# Editing a nanobody against an Actinomycetes glutaredoxin

The target was glutaredoxin from Actinomycetes: MTALPALPVVVVTAPACHFCEEATEHLAEVAARHPLDLREVEITSPEGARLVAEHRPALNPLVLVDGQFFSAGRLPRRKLDALLRQREAQAGAGGAEAVVTRGR

The starting nanobody, numbered sequentially along its chain, was: QVQLQESGGGLVQPGGSLRLSCAASGFTLSDYLIYWVRQAPEKGLEWVSVITGYTGLTYYADSVKGRFTVSRDNAKNTLYLQMNSLKPEDAAQYYCAKNIALNGYYLPDVRGQGTQVTVSS

The two are predicted to dock like this:
């Protein structure tokens, strides 16, 4: 069983942004239970500007997961939780609780 | 390459204080969420705190909230953990990390050797 890499997450943040604060707060809480490679990018930086030009988010923050558009604006917590559970299930059990050695 | 080096551990009495340092090289700390974690003998890793990237928001485990403070000096690319009102249960090897290993399913993050905190009775 190959160990699962930490989930790469990029958050493009702006100053005085309530949804950005909510997103980083939730992602920090998630990081305590599900390792994340979380990077924050300032929206005014060259990289932030390129990402905004590419993805054209309607609201801040822009969030990318594994290099792909994930959300803009309020972080969809249930969508993220489902993704994390799916990744852990694939890494640990070879499928949903189908670890035969547990006798279920 | 990417390296983290912890220092500042030692022996203190209950109620005492220590300040840990985590010097980073090969990457910019302020771009990343960084953990402080600890491991006591015969126990798994326990996360202690996180600090977010350039926004600098900090969050703590309930067991240390109000007693520990994480801070960052961006010019020195160094993270600190100020530990006050230390208790015997705080004794552990402390690590800073870009990522943590959890239950064996995740790739280990780049960590240094850690720094030992011992709280004597």
């Amino acid at each position: 069983m190959t160990a699962l890499p930490a989930l790469p997450v990029v958050v493009v943040t702006a100053p005085a942004c309530h949804f950005c604060e909510e997103a980083t707060e939730h992602l920090a809480e998630v990081a305590a239970r599900h390792p994340l490679d979380l990077r924050e990018v300032e929206i005014t930086s060259p990289e932030g500007a390129r990402l905004v030009a590419e993805h054209r988010p309607a609201l801040n923050p822009l969030v990318l997961v594994d290099g792909q558009f994930f959300s803009a604006g309020r972080l969809p917590r249930r969508k993220l939780d489902a993704l994390l559970r799916q990744r852990e299930a694939q890494a640990g059990a070879g499928g949903a609780e189908a670890v035969v050695t547990r006798g279920r | 390459q990417v390296q983290l080096q912890e220092s500042g551990g030692g022996l203190v009495q209950p109620g005492g204080s220590l300040r840990l340092s985590c010097a980073a090289s090969g990457f910019t700390l302020s771009d990343y969420l960084i953990y402080w974690v600890r491991q006591a003998p015969e126990k798994g890793l326990e996360w202690v705190s996180v600090i977010t990237g350039y926004t600098g928001l900090t969050y703590y485990a309930d067991s240390v909230k109000g007693r520990f403070t994480v801070s960052r000096d961006n010019a020195k690319n160094t993270l600190y953990l100020q530990m006050n009102s230390l208790k015997p249960e705080d004794a552990a090897q402390y690590y800073c990390a870009k990522n943590i290993a959890l239950n064996g399913y995740y790739l280990p993050d780049v960590r240094g050797q850690g720094t030992q905190v011992t709280v004597s009775s």

All structures and effects were computed, not measured, with each effect drawn from a comparison of predicted interfaces.

## CDR2 and CDR1 on the target's strand and helix

The first mutant was G53N, in CDR2, and predicted affinity fell. The binder's Gly53 had made a backbone hydrogen bond to Glu40, on a strand of the target. With asparagine there, the nanobody could no longer be placed reliably. Glycine fits tight spaces and unusual backbone angles, so a side chain may have crowded or distorted this turn. The starting design remained the running best.

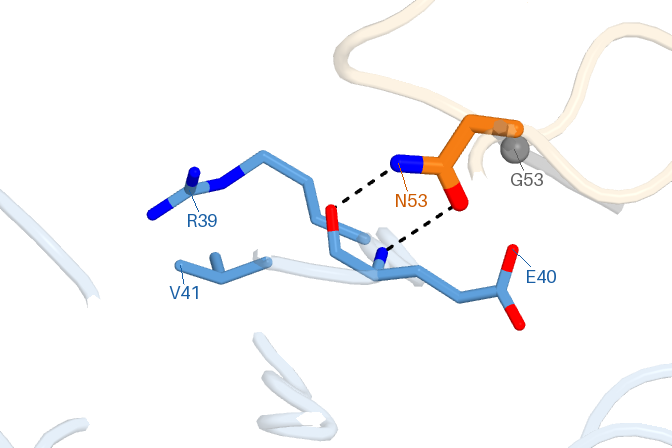
G53N beside target Arg39, Glu40 and Val41, with the old side chain in gray, the new one in orange and target residues in blue. Only one of the repeated predictions is pictured each time, with dashes for its possible hydrogen bonds; the text follows the consensus of the predictions, so the two can differ.

Y35D, in CDR1, also had a negative predicted effect. The binder's Tyr35 had rested against Ala31 on a target helix, whereas the mutant had no dependable binding mode. Aspartate probably could not cover the same nonpolar surface, and its charge would be costly to bury.

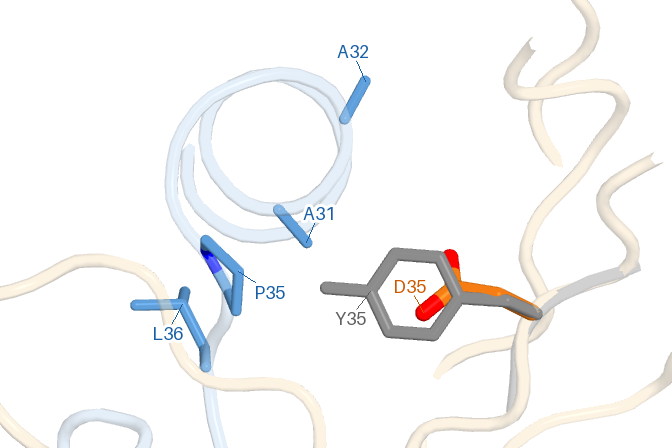
Y35D overlaid on the earlier pose, near target Ala31, Ala32, Pro35 and Leu36.

## CDR3 and the middle of CDR1

With L107E, in CDR3, predicted affinity rose, and this mutant became the running best. Leu107 had made no consistent contact with the target. The pose now shifted, and Glu107 lay along Ala3, Leu4 and Pro5 of the target's N-terminal loop, forming a backbone-to-backbone hydrogen bond with Leu4. It made no salt bridge, so the gain seemed to come from how the loops lined up rather than from charge pairing.

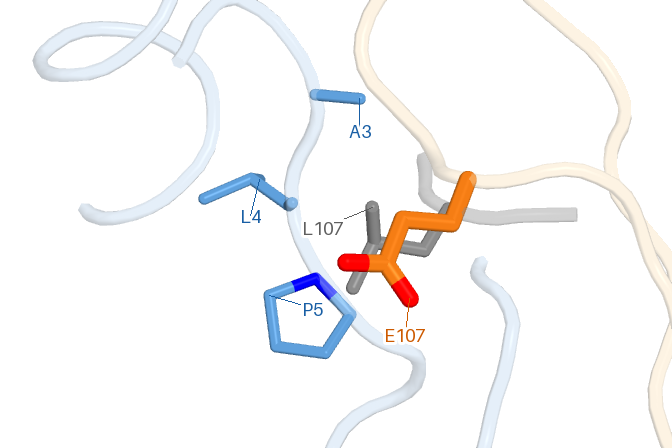
L107E alongside target Ala3, Leu4 and Pro5.

On that background, L33E in CDR1 made predicted affinity fall steeply. The binder's Leu33 had done two jobs: its side chain nestled against target Ala28 and Leu38, and its backbone paired with that of Leu38. The mutant gave no trustworthy complex, most likely because a carboxylate was poorly suited to this hydrophobic patch between helix and strand.

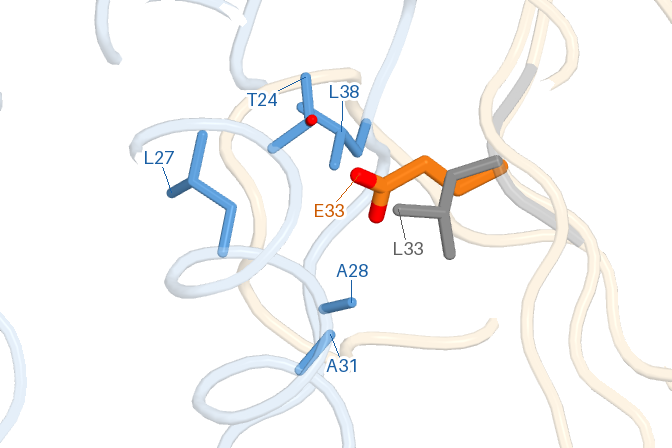
L33E overlaid on the earlier pose, among target Leu27, Ala28, Ala31 and Leu38.

Next door, Y32E had a strongly negative predicted effect. The binder's Tyr32 had leaned on target Arg39, so a glutamate might have looked like an easy salt bridge. Instead, the placement of the whole nanobody became uncertain. An aromatic ring offers arginine a broad surface to lie against, and an opposite charge apparently could not replace it.

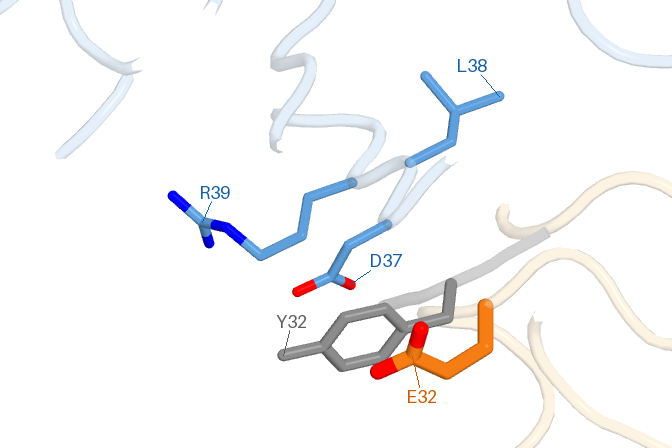
Y32E next to target Asp37, Leu38 and Arg39.

Predicted affinity also fell sharply with L33Y. No well-defined pose replaced the one in which Leu33 had met target Ala28 and Leu38. Tyrosine kept much of the hydrophobic character but added length, rigidity and a hydroxyl. Together with the glutamate result, this suggested that the site needed a side chain that was both nonpolar and moderate in size.

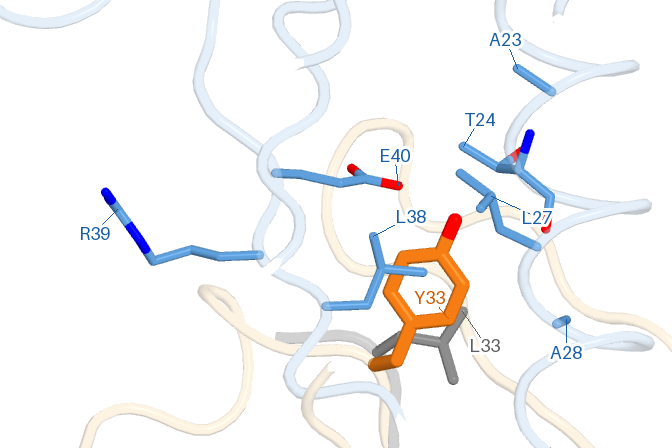
L33Y overlaid on the earlier pose, with target Thr24, Leu27, Ala28 and Leu38.

Back in CDR3, E107W produced a large fall in predicted affinity. Glu107 had held the target's Ala3 to Pro5 stretch, and the tryptophan mutant did not dock convincingly. Both leucine and tryptophan had now fared worse than glutamate, which hinted that a flexible, polar side chain suited this position better than hydrophobic bulk. The running best still carried only L107E.

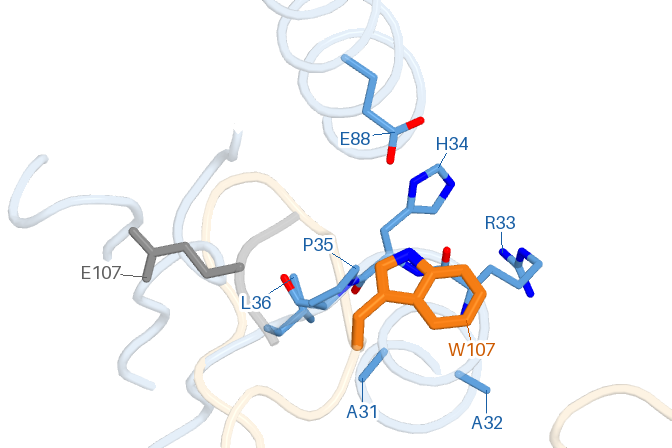
E107W overlaid on the earlier pose, with target residues including His34, Pro35 and Glu88.

## CDR2 along the acidic helix face

L57K, in CDR2, had a strongly positive predicted effect, making L107E+L57K the running best. The binder's Leu57 had touched only target Glu21. Lys57 formed a salt bridge with that glutamate and also stretched along Thr24 and Glu25. Lysine plausibly suited this acidic face because its hydrocarbon stem could still pack while its tip supplied the opposite charge.

Other contacts adjusted too. The binder's Thr55 gained a hydrogen bond to target Thr24, its Thr52 settled against target Ala28, and its Leu33 traded Ala28 for Ala31. The contact between binder Tyr59 and target Glu25 was lost.

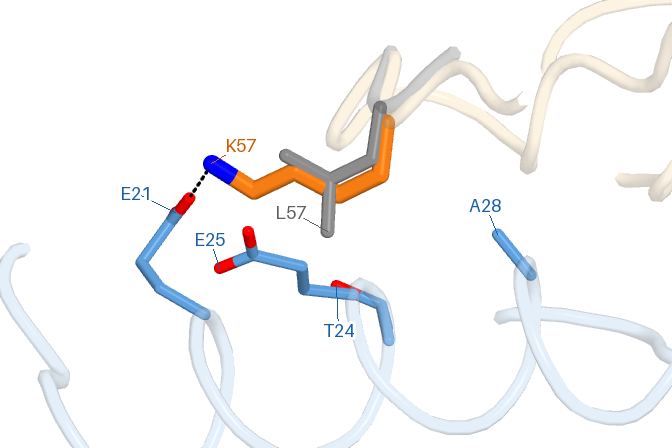
L57K with the old binder overlaid on the new pose, facing target Glu21, Thr24, Glu25 and Ala28.

Two residues along, Y59W lowered predicted affinity and was dropped. The binder's Tyr59 had spanned Ala28, Glu29 and Ala32 on the target helix. Trp59 kept the first two but lost Ala32, so the larger ring reached less of the helix, perhaps because its shape fitted less well.

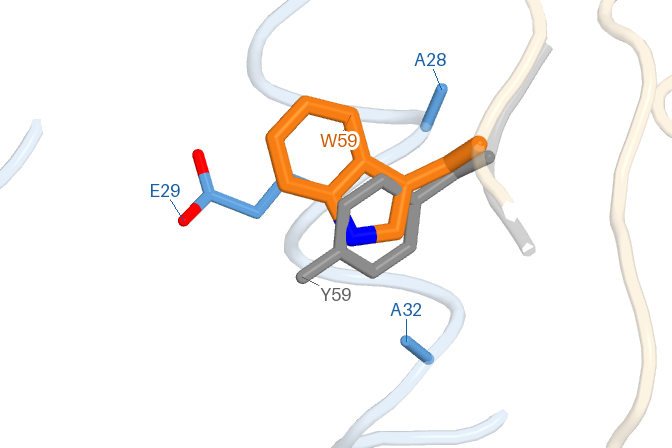
Y59W against target Ala28, Glu29 and Ala32.

## The three loops along the target's Pro35 to Glu42 segment

I100V, in CDR3, left predicted affinity about the same and was not kept. Isoleucine and valine both only grazed target Pro35, so removing one carbon probably cost little packing. Elsewhere, binder Tyr54 lost a hydrogen bond to target Thr13 with no evident penalty.

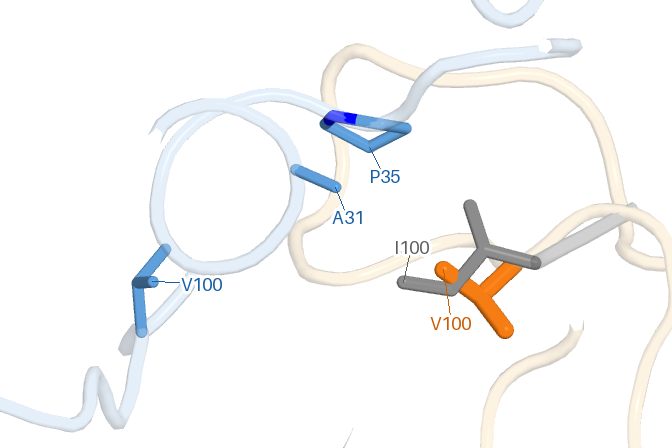
I100V near target Ala31 and Pro35.

For Y32D, in CDR1, the predicted effect was strongly negative. Without the ring of Tyr32 against target Arg39, the modelled complex was again unreliable. Two acids had now failed here, consistent with a need for aromatic packing. Repulsion from nearby target Asp37 may have contributed.

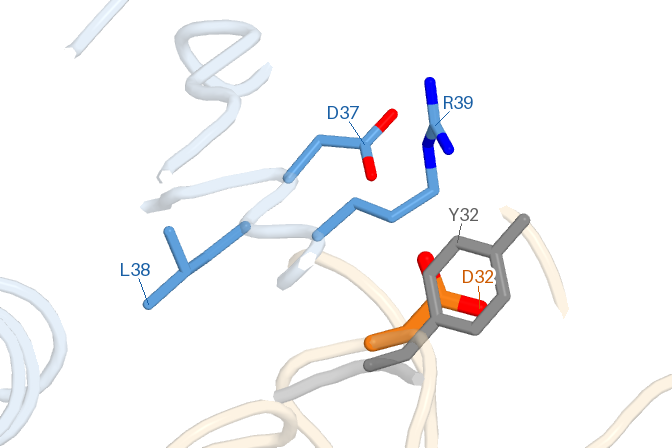
Y32D overlaid on the earlier pose, beside target Asp37, Leu38 and Arg39.

N99D, in CDR3, sent predicted affinity far down. The binder's Asn99 had no persistent target contact and the mutant had no clear pose, so the contacts did not explain the result. Since the two side chains are nearly the same shape, the added negative charge near target Asp37 was a reasonable suspect.

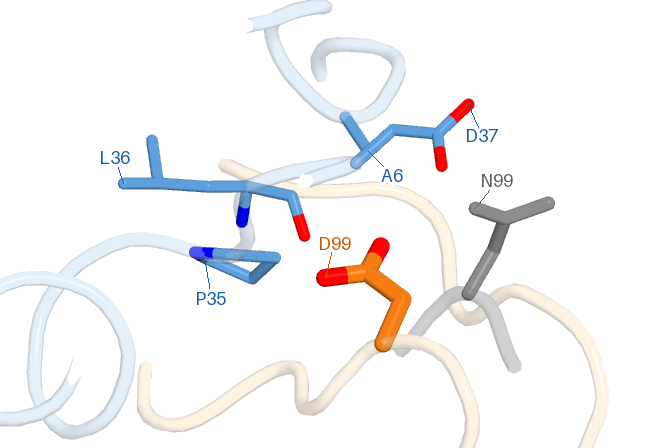
N99D with target Ala6, Pro35, Leu36 and Asp37.

In CDR2, G53D brought another large fall in predicted affinity. As with asparagine, the pose in which Gly53 bonded to target Glu40 gave way to an uncertain one. Both edits added a side chain where there seemed to be little room, and aspartate would also have set one acid beside another.

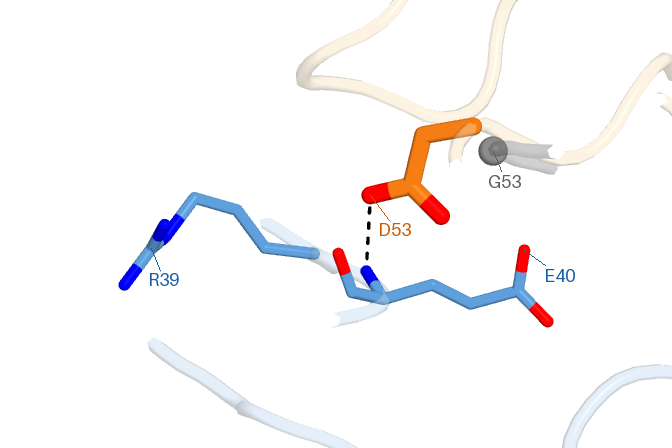
G53D beside target Arg39 and Glu40.

The neighbouring edit, Y54R, raised predicted affinity, and the running best became L107E+L57K+Y54R. The binder's Tyr54 had hydrogen-bonded to target Thr13 and lain against Glu40 and Glu42. Arg54 kept only the Glu42 packing and a backbone hydrogen bond to Glu40 that tyrosine had also made. Direct contacts therefore did not account for the gain. Longer-range attraction to the acidic strand might have, although Arg54 formed no salt bridge in this design.

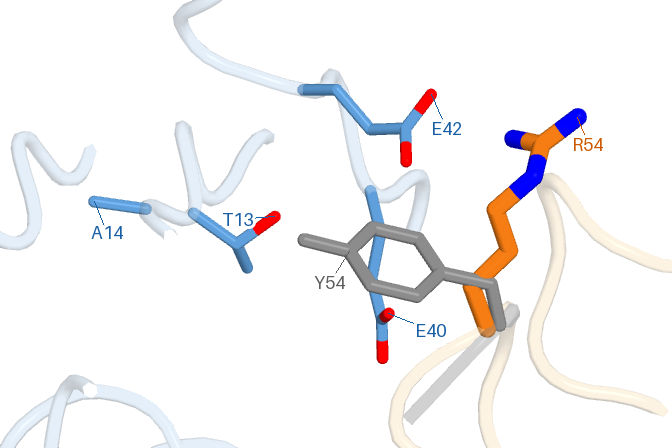
Y54R among target Thr13, Ala14, Glu40 and Glu42.

The predicted effect of N99L, in CDR3, was roughly neutral, so the running best stood. Asn99 by then brushed target Ala6, whereas Leu99 sat against Ala6, Pro35 and Leu36 in a shifted pose. Binder Val50 gained contact with target Ala31, and binder Arg54 formed a salt bridge with Glu42.

In exchange, binder Lys98 lost its salt bridge to target Asp37, while target Leu4 lost its backbone hydrogen bond with binder Tyr105 and its packing with Tyr106. The gains and losses appeared to cancel. Tolerance of leucine also supported the idea that charge had been aspartate's problem here.

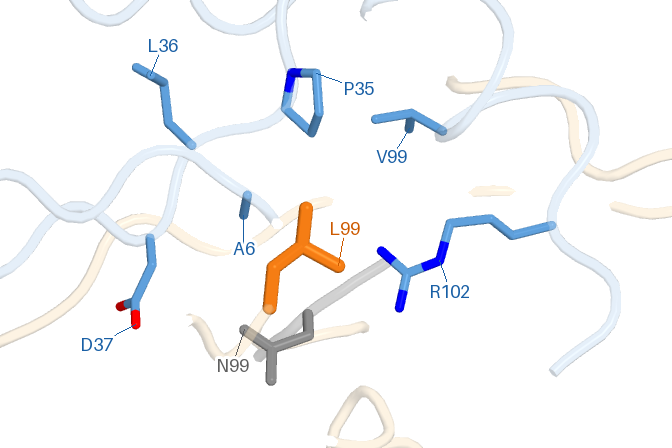
N99L near target Ala6, Pro35, Leu36 and Asp37.

Y32D was then tried on the running best that included Arg54, and predicted affinity again fell steeply. Removing the ring that covered target Arg39 once more left no credible pose. The added positive charge in CDR2 evidently did not compensate for this loss in CDR1, and Tyr32 stayed.

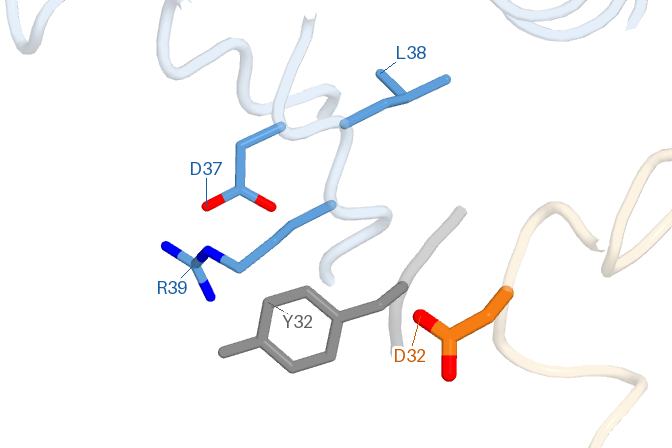
Y32D facing target Asp37, Leu38 and Arg39.

## The whole interface

The best design overall was L107E+L57K+Y54R, with a confidently modelled interface and predicted affinity far above that of the start: QVQLQESGGGLVQPGGSLRLSCAASGFTLSDYLIYWVRQAPEKGLEWVSVITGRTGKTYYADSVKGRFTVSRDNAKNTLYLQMNSLKPEDAAQYYCAKNIALNGYYEPDVRGQGTQVTVSS

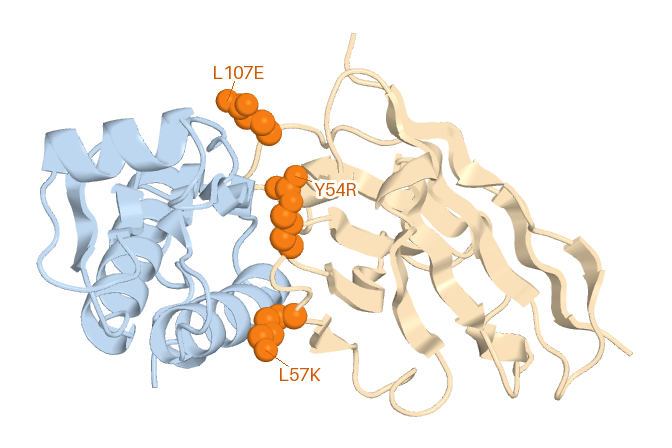
The final complex, with the target in pale blue, the binder in pale orange and the side chains from L107E+L57K+Y54R as orange spheres.

The predictions favored a CDR1 core that combined backbone pairing with close packing. Binder Asp31 and Leu33 paired with the target strand at Glu40 and Leu38. Around those bonds, the preferred side chains were an aromatic ring at 32 against target Arg39, a medium-sized aliphatic group at 33, and tyrosine at 35 against target Ala31.

In CDR2, they favored glycine at 53, within a turn from Thr52 to Thr55 that hydrogen-bonded to target Glu40. Long, positively charged side chains did well nearby, especially lysine at 57 facing target Glu21, and also arginine at 54 beside target Glu42. Tyrosine suited position 59 better than tryptophan.

In CDR3, they favored glutamate at 107, which joined Tyr105 and Tyr106 in holding the target's N-terminal loop, while binder Lys98 paired with target Asp37. Leucine at 99 and valine at 100 were tolerated without benefit.

The predictions argued against acids at binder positions 32, 33, 35, 53 and 99, against giving up the glycine at 53, and against bulkier aromatic replacements at 33, 59 and 107.